The surface that the binder covered had two parts: the exposed edge of a β-sheet and, beside it, a helix with a largely hydrophobic face. It belonged to a DUF5611 domain-containing protein from candidate division MSBL1, and the binder was an 84-residue miniprotein.

The target sequence, possibly one domain of the protein, was: MSDRKISIFQKKKEDYDIHTVNGAYGGISPRGDFVINFFHEHRDIPEKEEIQIDEKGERESPEEEESYVRDFKVGISLSPEQALNIANWMIEHIEDYKEREEVEE

The starting binder was: QRGFFDASPPADMDPLEALKAIALALRLKALLALEGKDKYPVYVRYDEDDNPYLVLYDKEKKEVKVYDANDELVEVKKVSEDDQ

Computed backbone of the complex, before any changes:
């Protein structure tokens, strides 16, 4: 008896790239699609620094300010069921990787 | 967009743990959507040992619900309006 074969072609678009991300922001669209925007959040070097100068013309110490930037890299849209399946897949593989690391040595 | 999620890491979190936290937030939000509870935002918070917790804010009830990494509800708090 012959087995059925299915071919799956794998193609990259011209501007395919690999993005480094450490966070996600998203939600459910009015049509029910799960929209996920992946970003890389990092502490920023400010493009602009405001310097406070006292009445004697000396530089004041600025108030401590924490500034973070989210560099949004890519957005995806999927069904909630697809998002669930991918999330479970990611968790399973992360846990498998961690178990292998615990067994070493 | 109805209900959002925000999975943002601490600045120095290990990349593997950050990826797991993103995946956990995605899973909880997807489960809520499949149950018709897609209006509740989900955030990721971390304890002193960098264990991730999924924080769901129910704005209508003014309750914060906290889930652990196993999707188990571990805490429910009433909140004031001025901090949320």
């Amino acid at each position: 008896m012959s087995d059925r074969k299915i071919s799956i072609f794998q193609k990259k678009k011209e501007d395919y790239d690999i993005h480094t991300v450490n966070g996600a922001y998203g939600g459910i669209s009015p049509r029910g699609d799960f929209v996920i925007n992946f970003f890389h959040e990092h502490r920023d070097i400010p493009e602009k620094e405001e310097i406070q100068i006292d009445e004697k013309g000396e530089r004041e110490s600025p108030e401590e300010e924490e500034s973070y930037v989210r560099d949004f890299k890519v957005g995806i849209s999927l069904s909630p069921e697809q998002a669930l399946n991918i999330a479970n897949w990611m968790i399973e593989h992360i846990e498998d990787y961690k178990e292998r690391e615990e067994v070493e040595e | 967009q109805r209900g959002f999620f925000d999975a943002s890491p601490p600045a120095d979190m290990d990349p593997l743990e950050a990826l797991k936290a993103i995946a956990l937030a995605l899973r909880l939000k997807a489960l809520l959507a499949l149950e018709g509870k897609d209006k509740y935002p989900v955030y990721v918070r971390y304890d002193e040992d960098d264990n991730p917790y999924l924080v769901l804010y129910d704005k209508e009830k003014k309750e914060v619900k906290v889930y652990d990494a196993n999707d188990e509800l571990v805490e429910v708090k009433k909140v004031s309006e001025d901090d949320q």

Residues named by letter and number are the target's unless marked as the binder's, and substitutions are always in the binder. At the start, the binder's first strand paired with A24 and G26, while its first helix lay across F34, I36 and the target helix from P80 to K98. All structures and changes in binding were computed, and none was measured. Each mutant was built on the best design so far, the working design, and compared with it.

The first mutant changed K to Y at position 20 and L to K at position 31, and predicted binding was much stronger. Both sat in the binder's first helix. The lysine at 20 had formed a salt bridge with E95 but lay near the positive K98. Tyrosine packed against I94 and E95 and hydrogen-bonded to E95, plausibly keeping a polar partner without the repulsion. Position 31 still touched L84. The pair, whose effects could not be separated, became the working design.

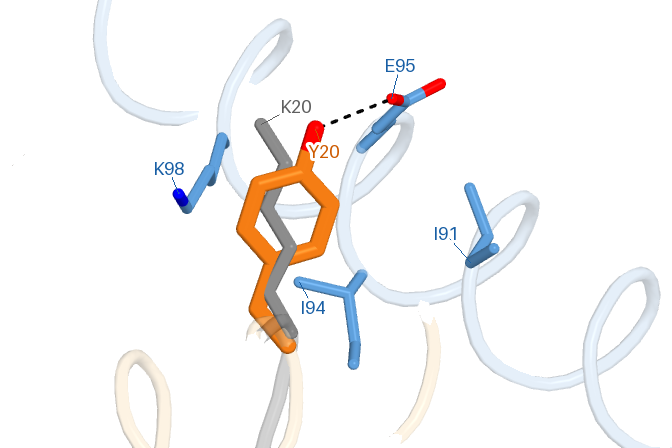
K to Y at position 20, with the old side chain gray, the new one orange and target residues I91, I94, E95 and K98 blue. Throughout, dashed lines are the polar contacts of just the one model drawn; the discussion ignores those that don't recur across predictions.

S to A at position 8 and A to E at position 11 were predicted to be tolerated, with binding about the same. In this loop, position 8 traded a hydrogen bond to R70 for packing on F39, while the glutamate gained a salt bridge with R43 and a hydrogen bond to Y68. Gains and losses may have balanced, and the working design stayed.

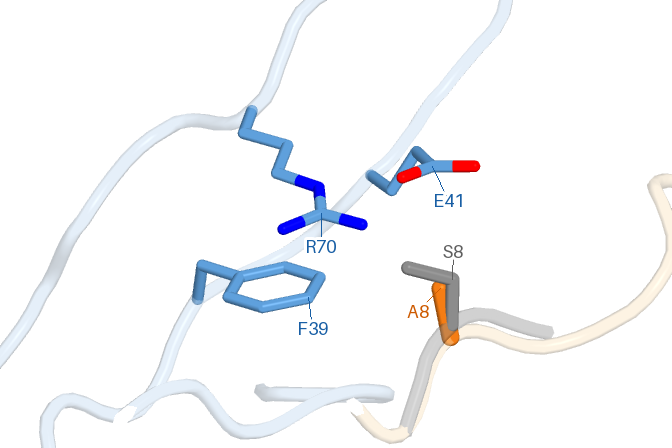
S to A at position 8, with target F39, E41 and R70.

With R to L at position 2 and L to M at position 26, the modelled interaction got stronger. Position 2, near the chain's start, lost a backbone hydrogen bond to I28. In the helix, position 26 shifted from F34 and I36 to I36 and A87, so flexible methionine may have better fitted the space between the target's sheet and helix. Both were carried forward.

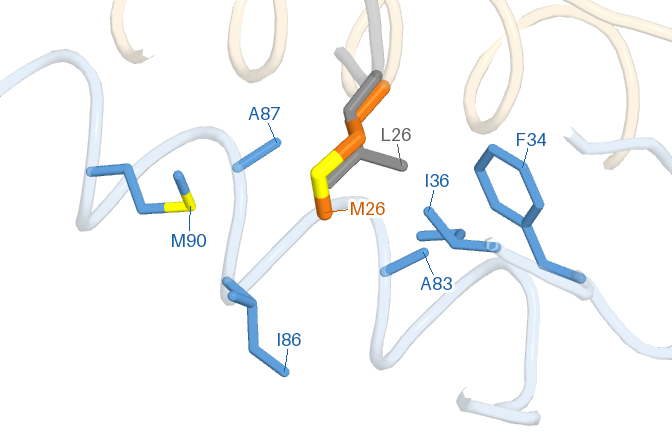
L to M at position 26, with target F34, I36, A83, I86, A87 and M90.

The next mutant combined A to G at position 7, L to M at 16, K to R at 29 and D to T at 38, and predicted binding was weaker. The last three kept their partners, but glycine lost the strand's backbone hydrogen bond to A24, perhaps through its greater flexibility. The mutant was set aside.

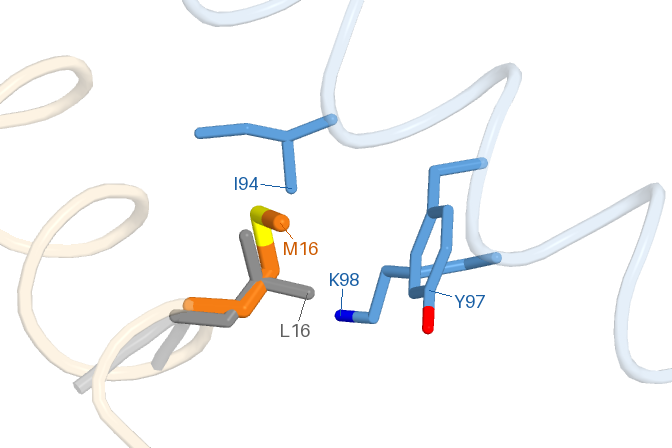
L to M at position 16, with target I94, Y97 and K98.

A to Q at position 7 with L to W at position 34 was predicted to weaken binding greatly. The bond to A24 was again lost, and the bulky tryptophan in the binder's helix touched E81 but no longer P80. Either loss could have mattered, and neither substitution was kept.

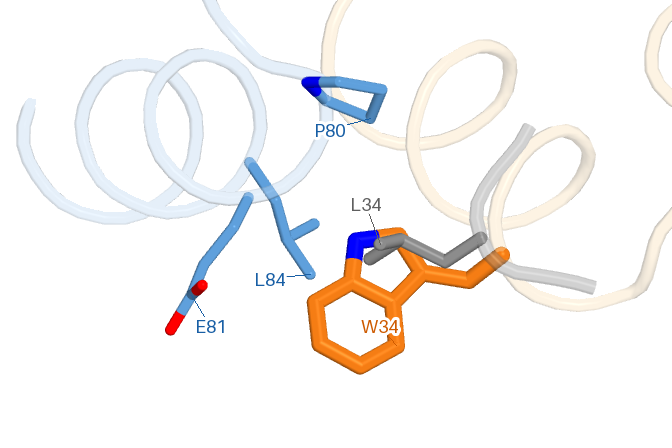
L to W at position 34, with target P80, E81 and L84.

Changing D to L at position 6, A to I at 7, I to N at 22 and R to M at 27 was predicted to be severely damaging. The model could not place this binder reliably, so its new contacts were unknown. The substitutions removed the charge that paired with R70 and a hydrophobic side chain lying over G23 and A24, either of which might have contributed.

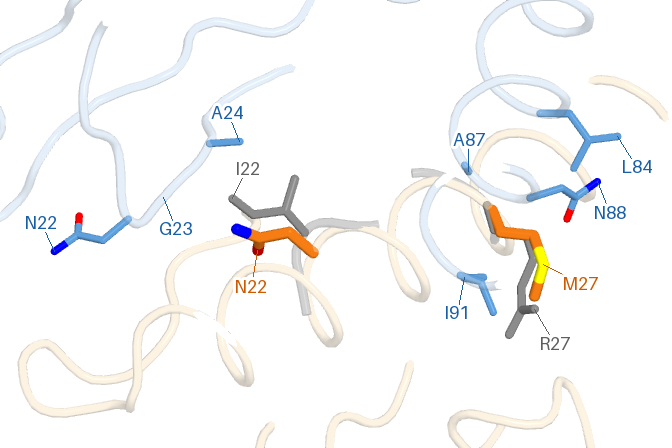
R to M at position 27 and I to N at 22, with target N22, G23, A24, L84, A87, N88 and I91.

For F to K at position 5, S to I at 8, E to S at 17 and L to F at 19, predicted binding was far weaker. The phenylalanine at 5 had rested on A24, G26, F34 and I36, a nonpolar patch poorly suited to lysine, and both that packing and the backbone bond to G26 disappeared. Position 8 lost its hydrogen bonds, 17 lost its salt bridge with K98, and 19 only grazed the target.

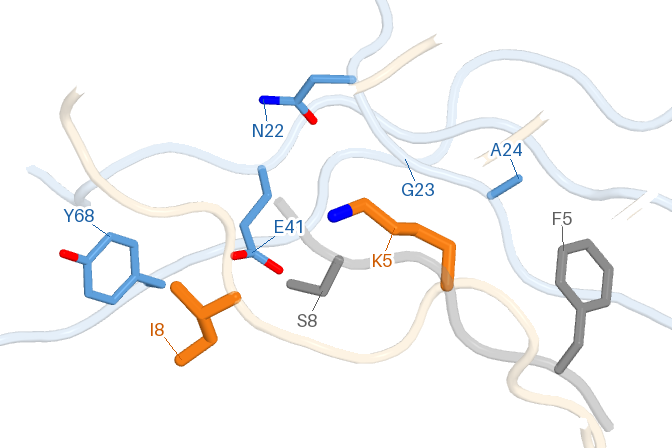
F to K at position 5 and S to I at 8, with the old binder laid onto the new pose beside target N22, G23, A24, E41 and Y68.

The modelled interaction also got much weaker with E to T at position 17 and A to D at position 23. No dependable binding arrangement emerged. The alanine had sat against M90 and I91, where burying a charge would probably be costly, although the acid that paired with K98 was removed too.

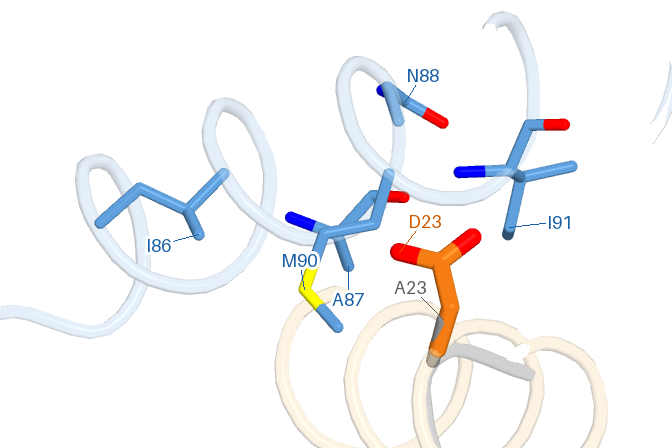
A to D at position 23, laid onto the earlier design's pose, with target I86, A87, N88, M90 and I91.

Then came A to S at position 7, L to I at 19, K to E at 29 and A to V at 30, which together were predicted to weaken binding. The A24 bond was lost, position 19 left M90, and 29 largely left F34. Valine at 30 touched P80 in place of A83 and L84. Neighbouring contacts moved as well, suggesting that the binder's helix had shifted.

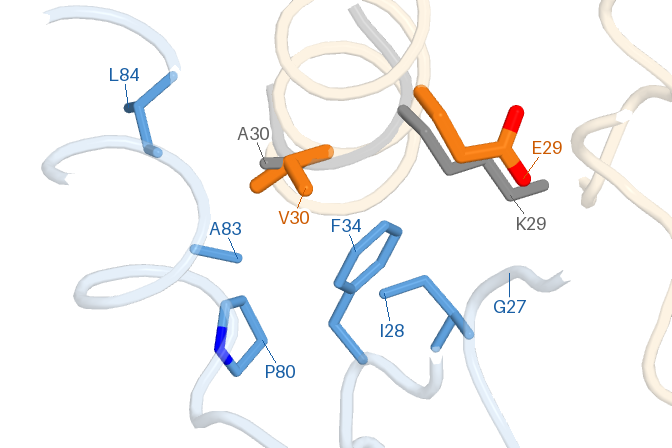
A to V at position 30 and K to E at 29, with target G27, I28, F34, P80, A83 and L84.

A to Y at position 7, P to H at 9, A to F at 30 and L to E at 34 made predicted binding much weaker. Positions 7 and 34 lost steady contact with the target, and 9 swapped N22 for Y68. Like valine, phenylalanine at 30 lost A83, hinting that there was little room there. The working design remained unchanged.

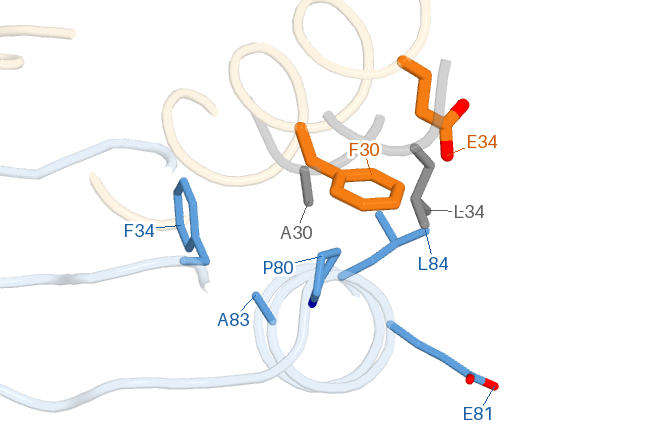
A to F at position 30 and L to E at 34, with target F34, P80, E81, A83 and L84.

F to L at position 5 and Y to E at position 20 were predicted to be damaging. Leucine preserved the G26 bond and the F34 contact but covered less of the sheet. Glutamate gained a salt bridge with K98 while lying near the negative E95, mirroring the conflict of the original lysine.

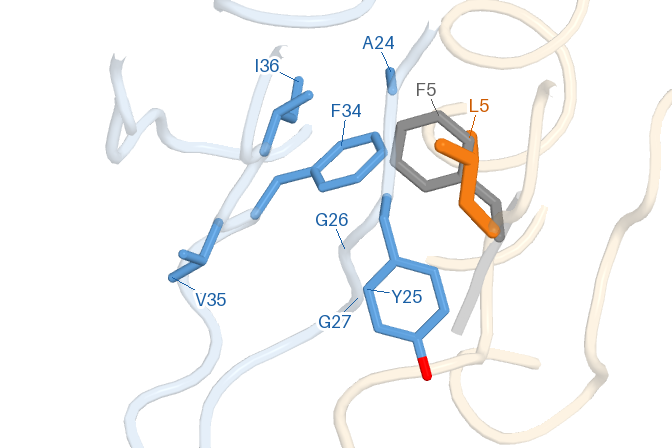
F to L at position 5, with target A24, Y25, G26, G27, F34, V35 and I36.

E to D at position 17 with R to A at position 27 left predicted binding essentially unchanged. Aspartate maintained the salt bridge with K98. Alanine gave up most of the arginine's packing on L84 and I91, which suggested that a long side chain there was dispensable, though a few contacts gained elsewhere may have compensated. The mutant was not adopted.

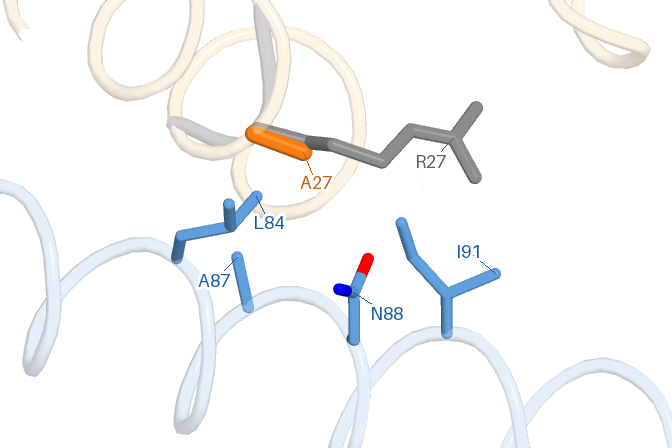
R to A at position 27, with target L84, A87, N88 and I91.

When Y went to Q at position 20 and M went back to L at position 26, the modelled interaction got far weaker. Glutamine kept I94 but hydrogen-bonded to K98 instead of E95, and leucine returned to F34, giving up A87. This supported the tyrosine and methionine as a pair, without showing which mattered more.

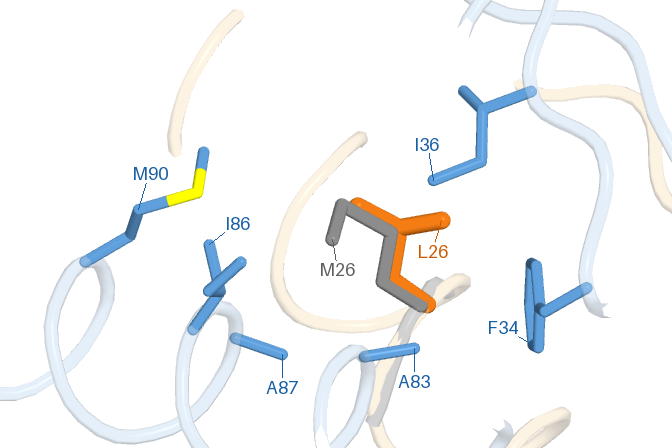
M to L at position 26, with target F34, I36, A83, I86, A87 and M90.

D to E at position 6 and A to E at position 33 gave weaker predicted binding. Position 6 retained Y25 and its salt bridge with R70, and 33 retained I28 and P80. Only the contact of the binder's D38 with I28 disappeared, so the contacts explained little.

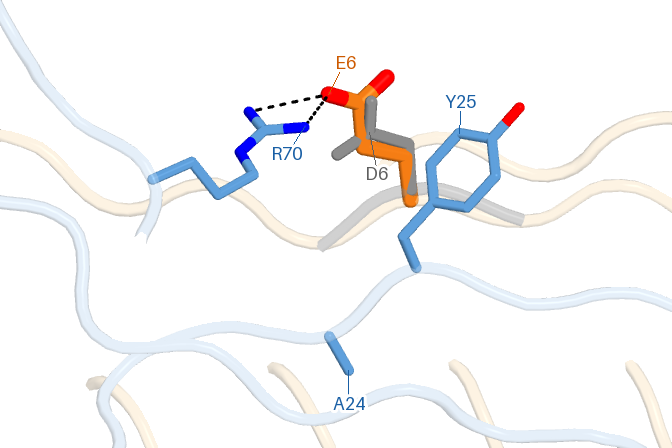
D to E at position 6, with target A24, Y25 and R70.

The combination of F to D at position 4, L to F at 16, L to V at 19 and D to P at 38 was predicted to be advantageous. Position 4 exchanged packing on Y25 for a backbone hydrogen bond with G26. The larger ring at 16 reached K98 as well as I94 and Y97, while valine at 19 made only light contact and proline stayed on I28. Better strand pairing or wider coverage of the target helix may have helped. All four entered the working design.

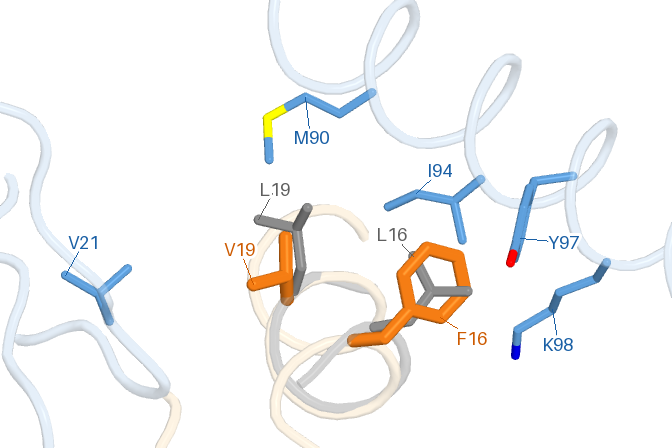
L to F at position 16 and L to V at 19, with target V21, M90, I94, Y97 and K98.

D to I at position 4 and L to I at position 54 were predicted to be tolerated, with no real change. Isoleucine at 4 traded the G26 bond back for Y25 packing, and the binder's L2 gained a backbone bond with I28. Position 54, in the third strand, had no lasting target contact before or after. The working design stood.

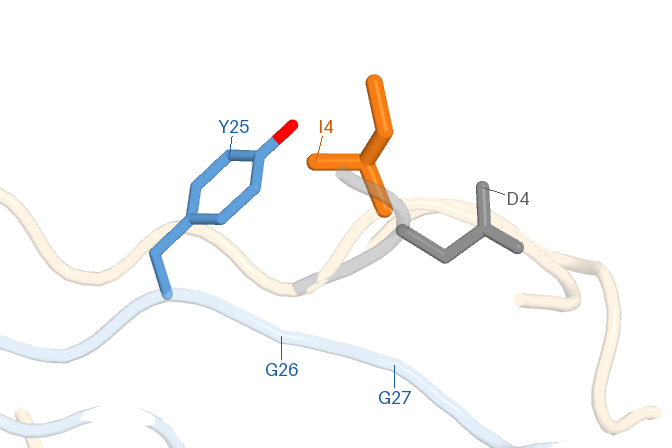
D to I at position 4, with target Y25, G26 and G27.

With V to E at position 19, M to E at 26, R to I at 27 and P to V at 38, predicted binding was much weaker. The binder's placement became uncertain. Two acids had been put where the binder faced nonpolar residues such as I36, A87 and M90, a likely source of the damage.

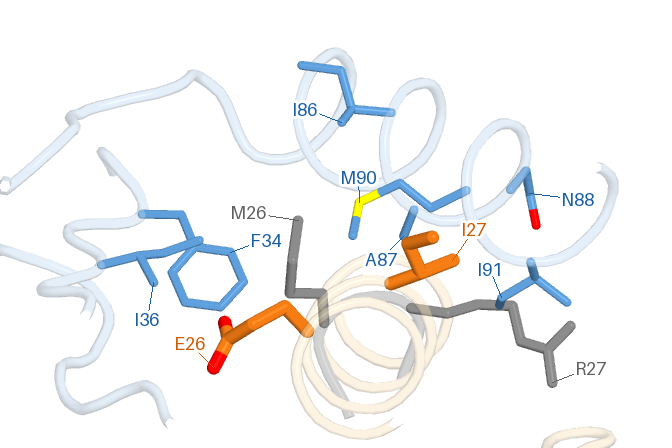
M to E at position 26 and R to I at 27, laid onto the earlier design's pose, with target F34, I36, I86, A87, N88, M90 and I91.

F to K at position 5, V to T at 19, M to L at 26 and R to F at 27 were predicted to weaken binding sharply. Again there was no trustworthy model of the complex. Lysine at 5 and the return to leucine at 26 had each appeared in a much weaker mutant already, but neither could be singled out here.

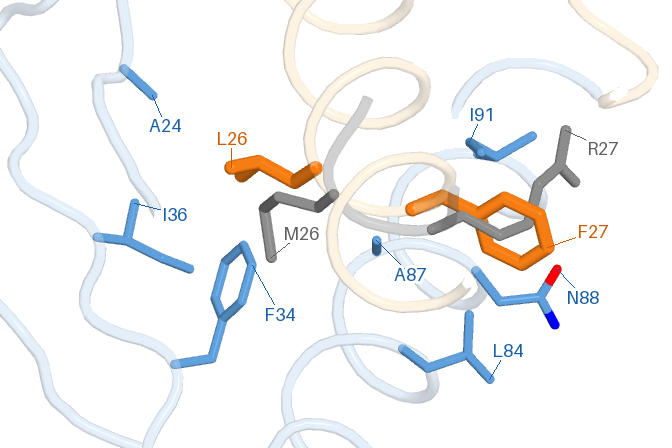
M to L at position 26 and R to F at 27, with target A24, F34, I36, L84, A87, N88 and I91.

For F to N at position 5 and P to I at position 15, the modelled interaction got much weaker. Asparagine left the patch around F34 for R70, and the binder's D4 and D6 lost their links to G26, Y25 and R70. Isoleucine at 15, in the helix, touched N22. The strand appeared to have slipped without its aromatic anchor.

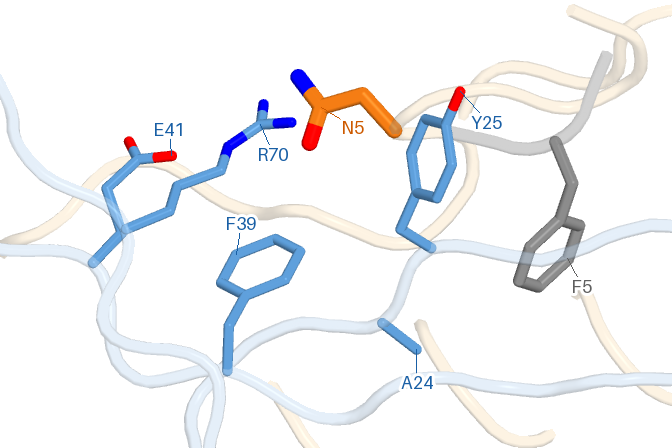
F to N at position 5, with the old binder laid onto the new pose beside target A24, Y25, F39, E41 and R70.

The best design overall was therefore the working design carrying the binder's L2, D4, F16, V19, Y20, M26, K31 and P38. Its predicted binding was much stronger than at the start, and its interface was modelled with confidence.

Its sequence was: QLGDFDASPPADMDPFEAVYAIALAMRLKAKLALEGKPKYPVYVRYDEDDNPYLVLYDKEKKEVKVYDANDELVEVKKVSEDDQ

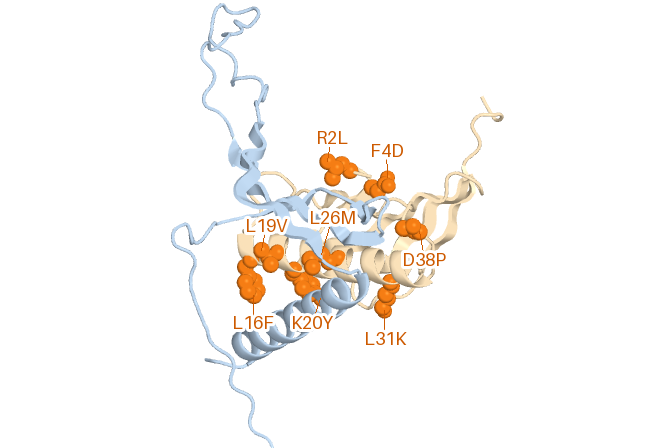
The final complex, with the target pale blue, the binder pale orange and side chains that differ from the start as orange spheres.

What did this target want? Most substitutions came in groups, so these lessons remained inferences. Along the sheet edge, the predictions favored a strand hydrogen-bonded to A24 and G26, with phenylalanine at position 5 over F34, aspartate at 6 facing R70 and alanine at 7. Every mutant that replaced position 5 or 7 had weaker predicted binding, whereas position 4 accepted either a charged or a hydrophobic side chain.

Along the helix, they favored phenylalanine at 16 against I94 and Y97, an acid at 17 for K98, and tyrosine at 20, uncharged between E95 and K98. They also favored methionine at 26 between I36 and A87, small alanines at 23 and 30, and leucine at 34 against P80, while position 27 could shrink to alanine. The things to avoid were charges on the nonpolar contacts at 5, 19, 23 and 26, added bulk at 30, and anything that pulled the strand away from the target's sheet.